# Side-chain swaps in a nanobody against KhpA

The target was the RNA-binding protein KhpA from Chloroflexota.

Target sequence: MDYKKLHDLLEFIAKGLVNDPESVKVDSSIEENTVHLKLSVATEDIGRVIGKQGRVANSIRHLLRAAASREGMQVIMDVVEPE

Starting nanobody, numbered sequentially along the chain: QVQLVESGGGLVQAGGSLRLSCAASGRTGGINIMGWFRQAPGKERDIVAAINAGSSSSYYADSVKGRFTISRDNAKNTVYLQMNSLKPEDTAVYYCNAMYYDDDEDGFYLSWGQGTQVTVSS

Modelled complex:
Amino acid sequence: MDYKKLHDLLEFIAKGLVNDPESVKVDSSIEENTVHLKLSVATEDIGRVIGKQGRVANSIRHLLRAAASREGMQVIMDVVEPE
Amino acid sequence: QVQLVESGGGLVQAGGSLRLSCAASGRTGGINIMGWFRQAPGKERDIVAAINAGSSSSYYADSVKGRFTISRDNAKNTVYLQMNSLKPEDTAVYYCNAMYYDDDEDGFYLSWGQGTQVTVSS
């Protein structure tokens, strides 16, 4: 399972959308056939990556699913608060 | 809305090169990311490469890294995919994609082109 590609793709997308790309962090893990991606961004950018009614996050998920489907993997992405 | 038109596909022998173009029109000022996906017969659509419209930083799938180069002409809102050392497994329909933010709608949108066929013969 090559979930590093999904990790790197999400990181790339997020850095393209936020005002502070240096605060972007992606943590990834895999269980069975599902890749779990946790996206952390600067606090001022959280609204930008989630969007109204979650629409930005859902668009990001759509791109990730397209990239994941060729290997039969599922992907779950969550936007998390910075620590 | 953003409209995308791909061009530059065709038939090429293995080891050859092609340059794909994707021209964006419409409300292009909000485009954040442009990229290329491809779909081989009977397969799902795969990411190939993407470029950040602002910084010009790039992402490549491992299968094309070192052979393909994505670039952007800022003045023309056009992205290119230079495809070198082509292999038969690169045969696919190549789709341009854009992810753009619309301040008026407060949301991100995805646009896809109609695709351009690339066929690499042995």
């Amino acid at each position: 399972m090559d979930y590093k590609k999904l990790h790197d793709l999400l990181e790339f997308i997020a850095k393209g959308l936020v005002n502070d790309p240096e605060s972007v962090k992606v943590d990834s893990s895999i269980e069975e056939n599902t890749v779990h991606l946790k996206l952390s961004v600067a606090t001022e950018d959280i609204g930008r990556v989630i969007g109204k009614q979650g629409r930005v996050a859902n668009s990001i998920r759509h791109l990730l699913r397209a990239a994941a489907s060729r290997e039969g993997m599922q992907v779950i992405m969550d936007v998390v608060e910075p620590e | 809305q953003v409209q995308l038109v791909e061009s530059g596909g065709g038939l090429v022998q293995a080891g050859g090169s092609l340059r794909l173009s994707c021209a964006a029109s419409g409300r292009t000022g909000g485009i954040n990311i442009m990229g290329w996906f491809r779909q081989a017969p009977g397969k799902e659509r795969d990411i190939v490469a993407a470029i950040n419209a602002g910084s010009s930083s790039s992402y490549y799938a491992d299968s094309v890294k070192g052979r393909f180069t994505i670039s952007r002409d800022n003045a023309k809102n056009t992205v290119y995919l230079q495809m070198n050392s082509l292999k038969p497994e690169d045969t696919a329909v190549y789709y341009c994609n854009a992810m753009y933010y619309d301040d008026d709608e407060d949301g991100f949108y995805l646009s896809w082109g109609q695709g351009t066929q690339v066929t690499v013969s042995s």

All structures and outcomes here were computed, and none was measured in an experiment.

## 1. Ile51Trp, Ser58Leu and Met99Ser

With Ile51Trp, Ser58Leu and Met99Ser, predicted binding was worse than for the starting nanobody. Met99 in CDR3 had packed against the target's Ile13 and Leu63, while the two CDR2 residues only grazed its Phe12. Serine may have left that hydrophobic patch uncovered, but the variant could not be placed reliably, and any of the swaps could have been responsible.

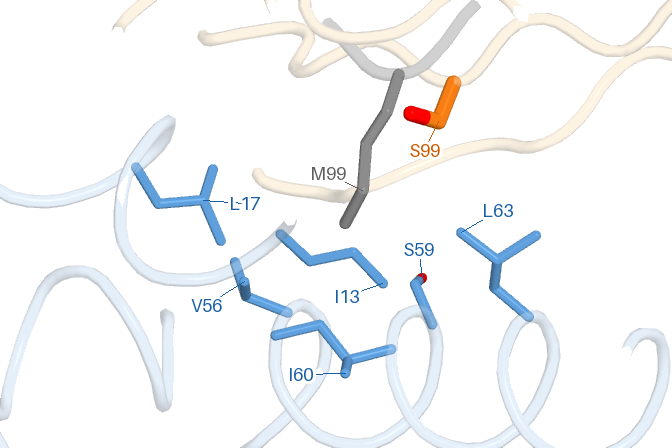
Met99Ser near target Ile13, Leu17 and Leu63, with the old side chain gray, the new one orange and target residues blue. Each close-up shows one of several predicted models, with close polar atoms joined by dashes; a bond that most other predictions lack is treated as absent in the text.

## 2. Gly29Ser and Gly107Asp

Gly29Ser plus Gly107Asp versus the best design so far was a predicted tie. Ser29 in CDR1 found no lasting partner, while Asp107 in CDR3 gained a contact with target Lys52. Elsewhere, the nanobody's Glu44 left target Ser69. Neither swap was kept.

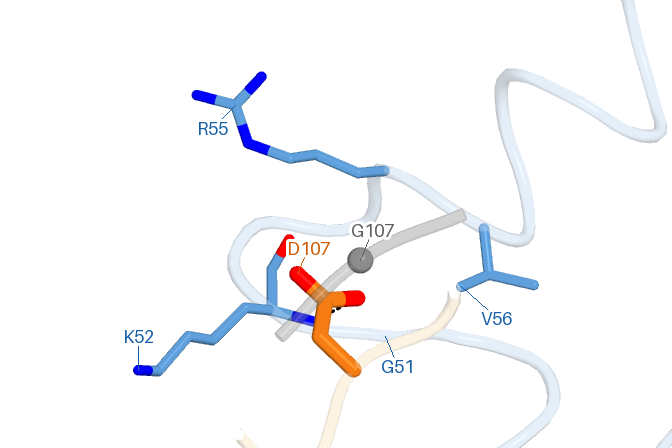
Gly107Asp beside target Gly51, Lys52 and Arg55.

## 3. Tyr59Val

Tyr59Val was predicted to be detrimental to binding. This CDR2 tyrosine had lain against the target's helical residues Asp8, Leu9 and Phe12 and hydrogen-bonded to the backbone of its Lys5. No dependable pose emerged with valine, which is hydrophobic but was probably too short to cover that surface.

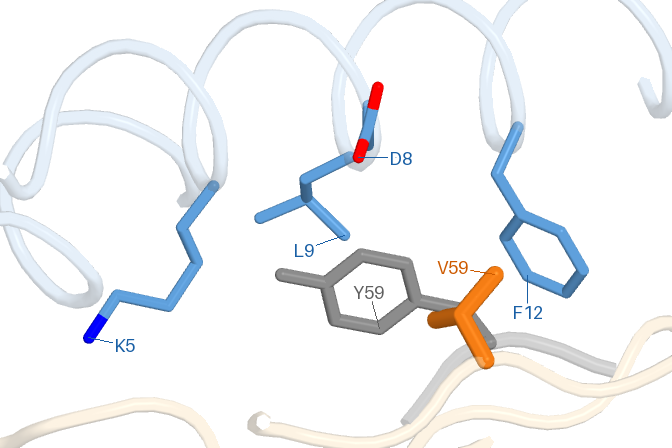
Tyr59Val with target Lys5, Asp8, Leu9 and Phe12.

## 4. Met99Ile

The nanobody was altered by Met99Ile, and its modelled grip stayed about as it was. Isoleucine still met target Leu63 but no longer packed against Ile13. New contacts included the nanobody's Phe108 against target Arg48 and a hydrogen bond from its Tyr109 to target Arg55. A branched hydrophobe seemed acceptable here, though methionine was retained.

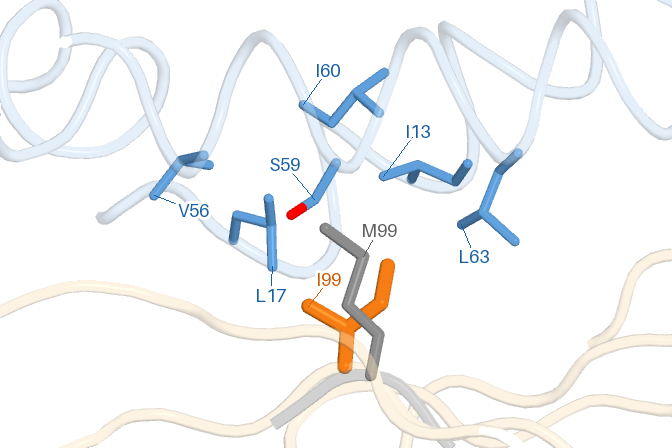
Met99Ile among target Ile13, Leu17, Val56 and Leu63.

## 5. Met99Glu

Met99Glu was a probable impairment in the predictions. Glutamate gave up the packing against target Ile13 and Leu63 and merely brushed Ser59, while the nanobody's Asn32 lost its hold on target Gly16 and Leu17. Placing a charge in a greasy patch likely cost more than the new framework contacts could repay.

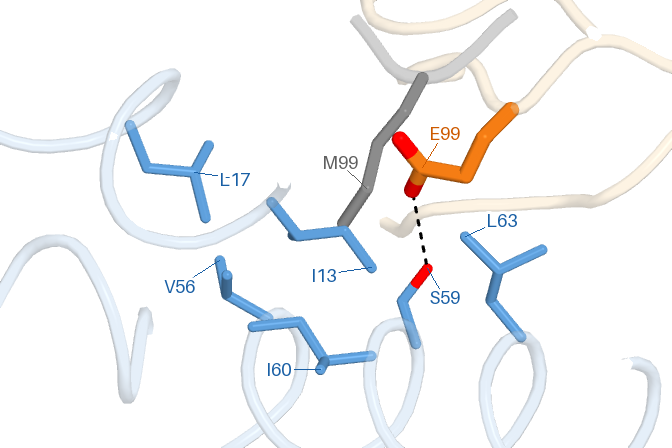
Met99Glu with target Ile13, Ser59 and Leu63.

## 6. Asn52Tyr, Ser57Gly and Tyr59Ser

Computed binding with Asn52Tyr, Ser57Gly and Tyr59Ser was worse than that of the best design so far. All three CDR2 positions had touched target Phe12, Ser57 only faintly, and the variant had no convincing pose. Losing the Tyr59 ring was a plausible cause, given design 3, but was not tested separately here.

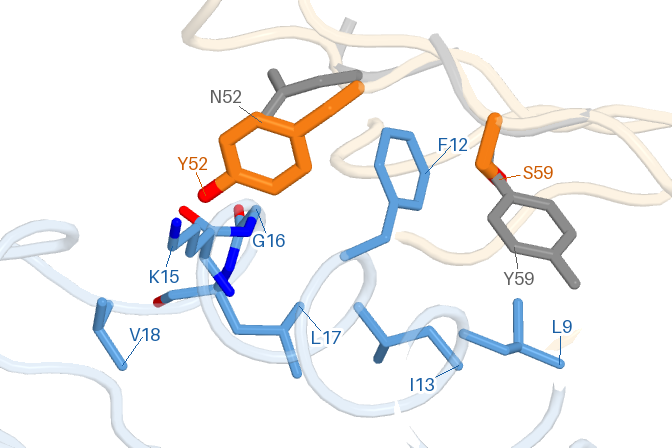
Asn52Tyr and Tyr59Ser laid onto the earlier design's pose, near target Leu9, Phe12 and Gly16.

## 7. Tyr59Phe, Met99Lys and Leu110Phe

Tyr59Phe, Met99Lys and Leu110Phe went up against the best design so far, which held a large predicted advantage. Phenylalanine at 59 removed the hydroxyl, lysine brought charge to the position facing target Ile13 and Leu63, and CDR3 position 110 grew where it had skimmed target Ser59 and Leu63. The charge was a reasonable suspect, but without a trustworthy pose the blame remained open.

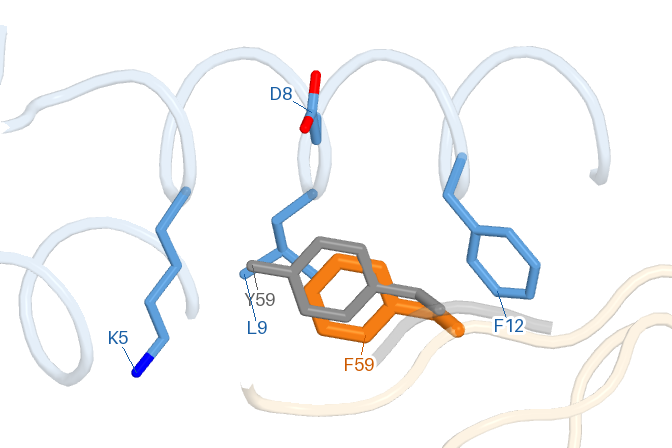
Tyr59Phe beside target Lys5, Asp8, Leu9 and Phe12.

## 8. Asp106Glu

Asp106Glu was predicted to be neutral for binding and was not kept. Either acid at this CDR3 position only grazed target Lys52, so the extra methylene apparently reached nothing useful.

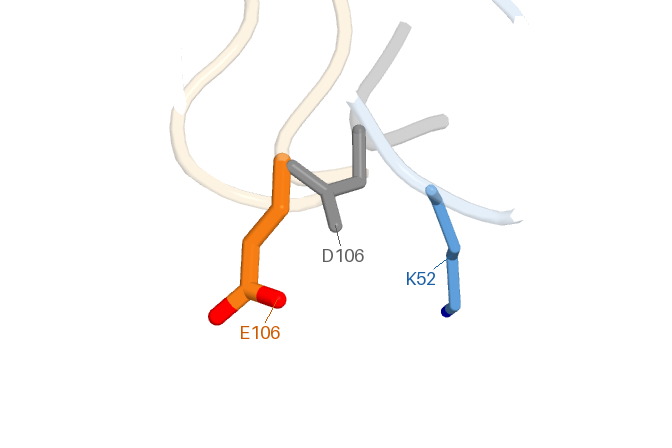
Asp106Glu near target Lys52.

## 9. Tyr59Asn

Tyr59Asn greatly loosened the nanobody's modelled grip. The variant could not be positioned with confidence. Asparagine can form hydrogen bonds, but it presumably could not replace the broad ring lying against target Leu9 and Phe12.

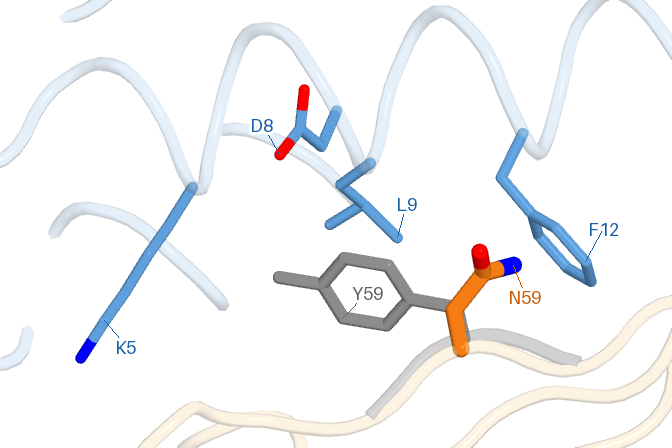
Tyr59Asn laid onto the earlier design's pose, with target Lys5, Asp8, Leu9 and Phe12.

## 10. Ser58Thr, Met99Ile and Leu110Glu

Ser58Thr, Met99Ile and Leu110Glu together were a predicted impairment, with no reliable pose. Met99Ile alone had been tolerated, which pointed toward the other swaps or the combination. A carboxylate at 110 may have been unwelcome beside the target's hydrophobic Leu63.

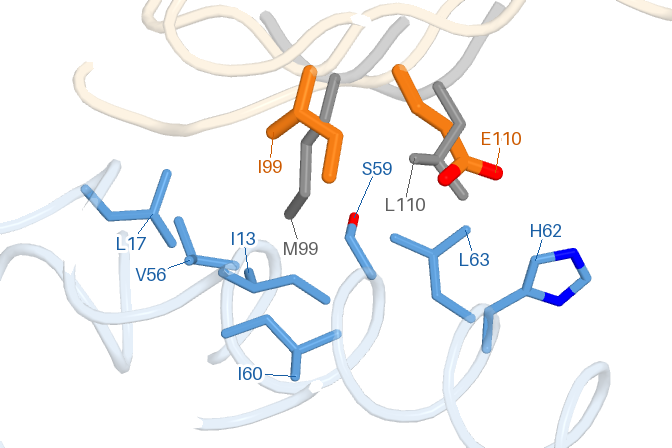
Met99Ile and Leu110Glu with target Ile13, Ser59, His62 and Leu63.

## 11. Ser58Thr, Met99Ile and Tyr109Leu

Next came Ser58Thr, Met99Ile and Tyr109Leu, which helped predicted binding. Their own contacts explained little: Thr58 brushed target Phe12, Ile99 lightly touched target Ile13 and Leu17, and Leu109 in CDR3 had no steady partner.

However, the nanobody's Glu105 gained a salt bridge with target Arg55, and its Phe108 settled against target Arg48, suggesting that CDR3 had shifted. All three swaps were carried forward, with no single one earning the credit.

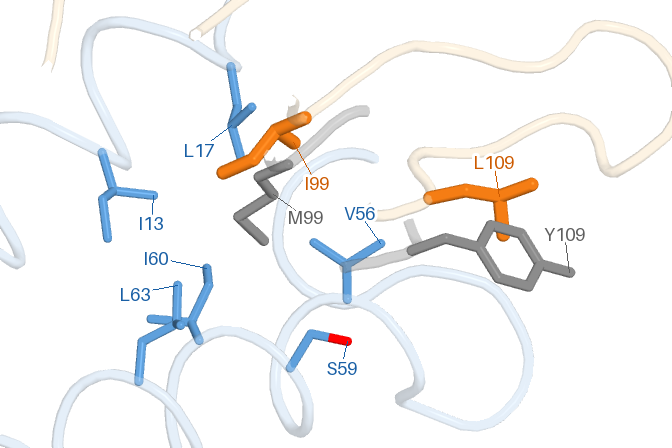
Met99Ile and Tyr109Leu with target Ile13, Leu17, Val56 and Leu63.

## 12. Tyr59Asp and Tyr101Lys

With Tyr59Asp and Tyr101Lys, predicted binding was far worse than for the best design so far. Tyr59 had covered target Asp8, Leu9 and Phe12, and Tyr101 in CDR3 had just reached target Arg48. Each swap traded a ring for a charge near a like charge, so lost packing and repulsion were both plausible, though no clear pose confirmed either.

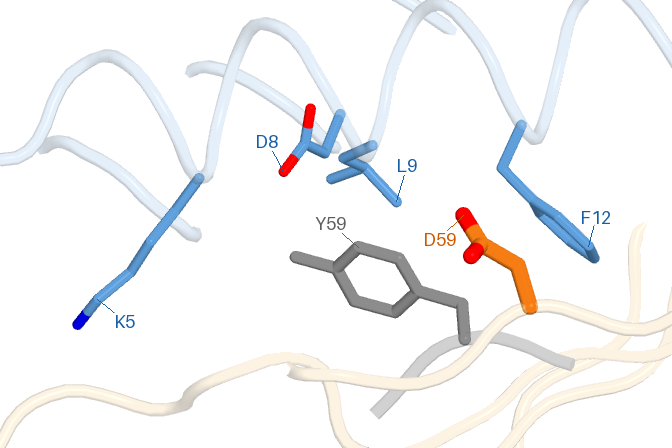
Tyr59Asp next to target Lys5, Asp8, Leu9 and Phe12.

## 13. Tyr101Trp

For Tyr101Trp versus the best design so far, the computed advantage went to the variant. Tryptophan packed against target Arg48, which tyrosine had only grazed, probably because the larger indole offered more surface to the arginine's long chain and flat guanidinium. The nanobody's Asn52 and Ile99 also gained packing against target Phe12 and Leu17, respectively. The swap was kept.

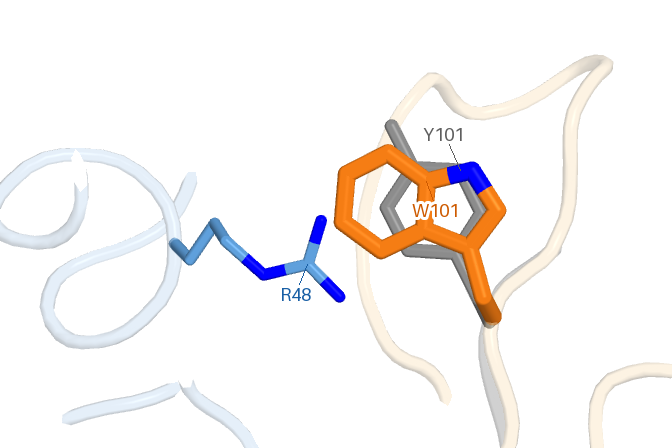
Tyr101Trp beside target Arg48.

## 14. Ser56Gly

Ser56Gly was likely neutral for binding, according to the prediction. Neither residue at this CDR2 position made lasting contact with the target, and serine stayed.

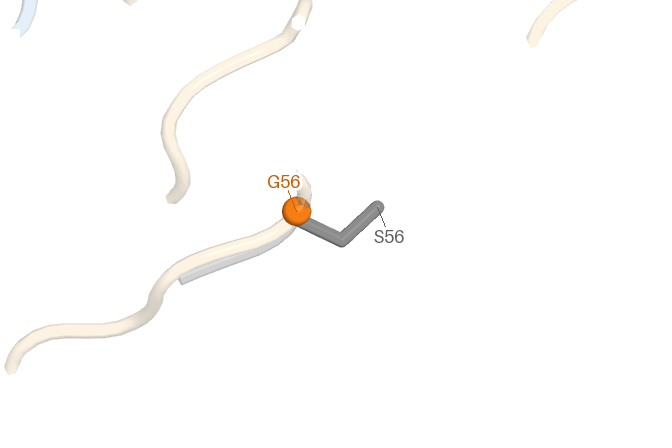
Ser56Gly, with no target residue close enough to be drawn.

## 15. Gly29Ser, Gly30Ser and Gly107Asp

The nanobody was altered by Gly29Ser, Gly30Ser and Gly107Asp, and its predicted grip tightened. Unlike glycine, Asp107 rested against target Lys52, hydrogen-bonded to its backbone and formed a salt bridge with target Arg55. The CDR1 serines made no steady contact, and the nanobody's Leu110 left target Ser59.

Since design 2 had tied with two of these swaps, Gly30Ser or the changes adopted in between may have mattered. All three were carried forward.

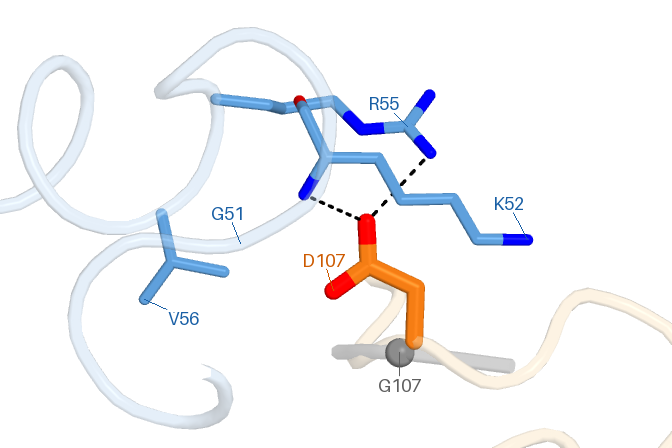
Gly107Asp with target Gly51, Lys52, Arg55 and Val56.

## 16. Ala53Met and Gly54Leu

Ala53Met with Gly54Leu was a predicted improvement, and both were kept. Neither CDR2 position had engaged the target before, and now only Leu54 brushed its Gly16. Farther away, the nanobody's Leu110 and Trp112 gained packing against target Ser59 and Leu63, while its Asp107 lost the salt bridge. The benefit may have come from a change in seating, as the local contacts hardly explained it.

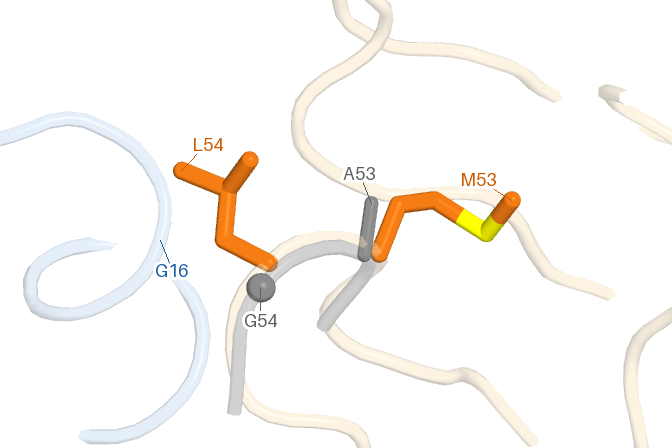
Gly54Leu and Ala53Met near target Gly16.

## 17. Asp107Gly

As for Asp107Gly, it left predicted binding about the same. Glycine gave up the packing against target Gly51 and Lys52 and the backbone hydrogen bond, so those contacts were apparently dispensable in this setting. Aspartate was retained.

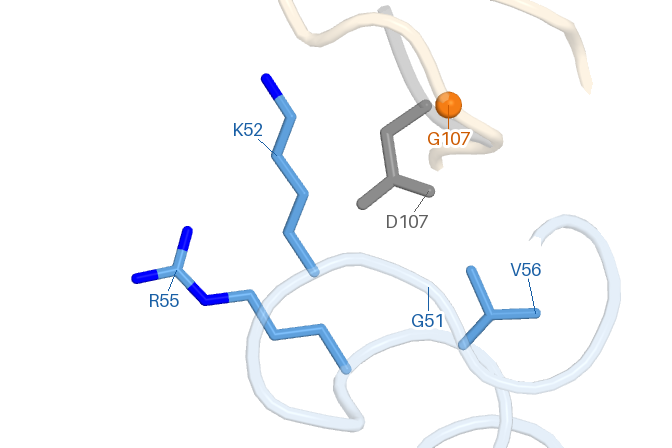
Asp107Gly beside target Gly51, Lys52 and Arg55.

## The best design and what KhpA wants from a binder

Design 16 was the best overall, with a confidently modelled interface and far better predicted binding than the start. It carried Gly29Ser, Gly30Ser, Ala53Met, Gly54Leu, Ser58Thr, Met99Ile, Tyr101Trp, Gly107Asp and Tyr109Leu.

Final sequence: QVQLVESGGGLVQAGGSLRLSCAASGRTSSINIMGWFRQAPGKERDIVAAINMLSSSTYYADSVKGRFTISRDNAKNTVYLQMNSLKPEDTAVYYCNAIYWDDDEDDFLLSWGQGTQVTVSS

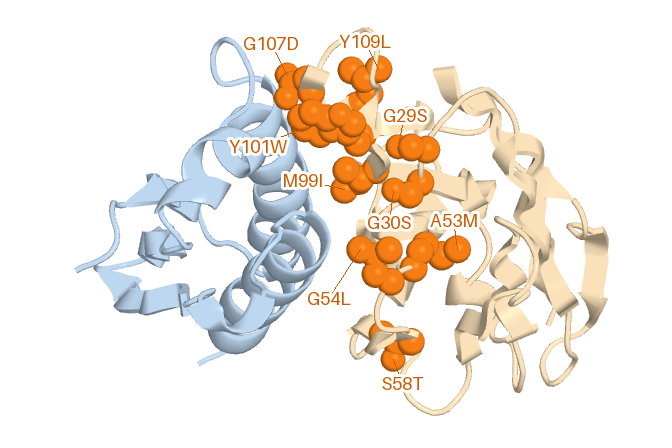
The final complex, with the target pale blue, the nanobody pale orange and side chains that differ from the start as orange spheres.

The predictions favored hydrophobic cover for the target's helices. The nanobody's Ile33, Ala50, Asn52 and Tyr59 surrounded target Phe12, its Ile99 and Phe108 met target Leu17, and its framework Phe37 and Trp112 covered target Leu63. Framework Asp46 and Asp62 paired with target Arg70 and Lys5, although no swap tested those salt bridges.

The clearest preferences in the nanobody were tyrosine at 59, a hydrophobe such as methionine or isoleucine at 99, and tryptophan at 101 against target Arg48. Positions 56, 106 and 107 mattered little when changed alone. The predictions argued against small replacements for Tyr59 and charge at 99, and, less certainly, against lysine at 101 or glutamate at 110.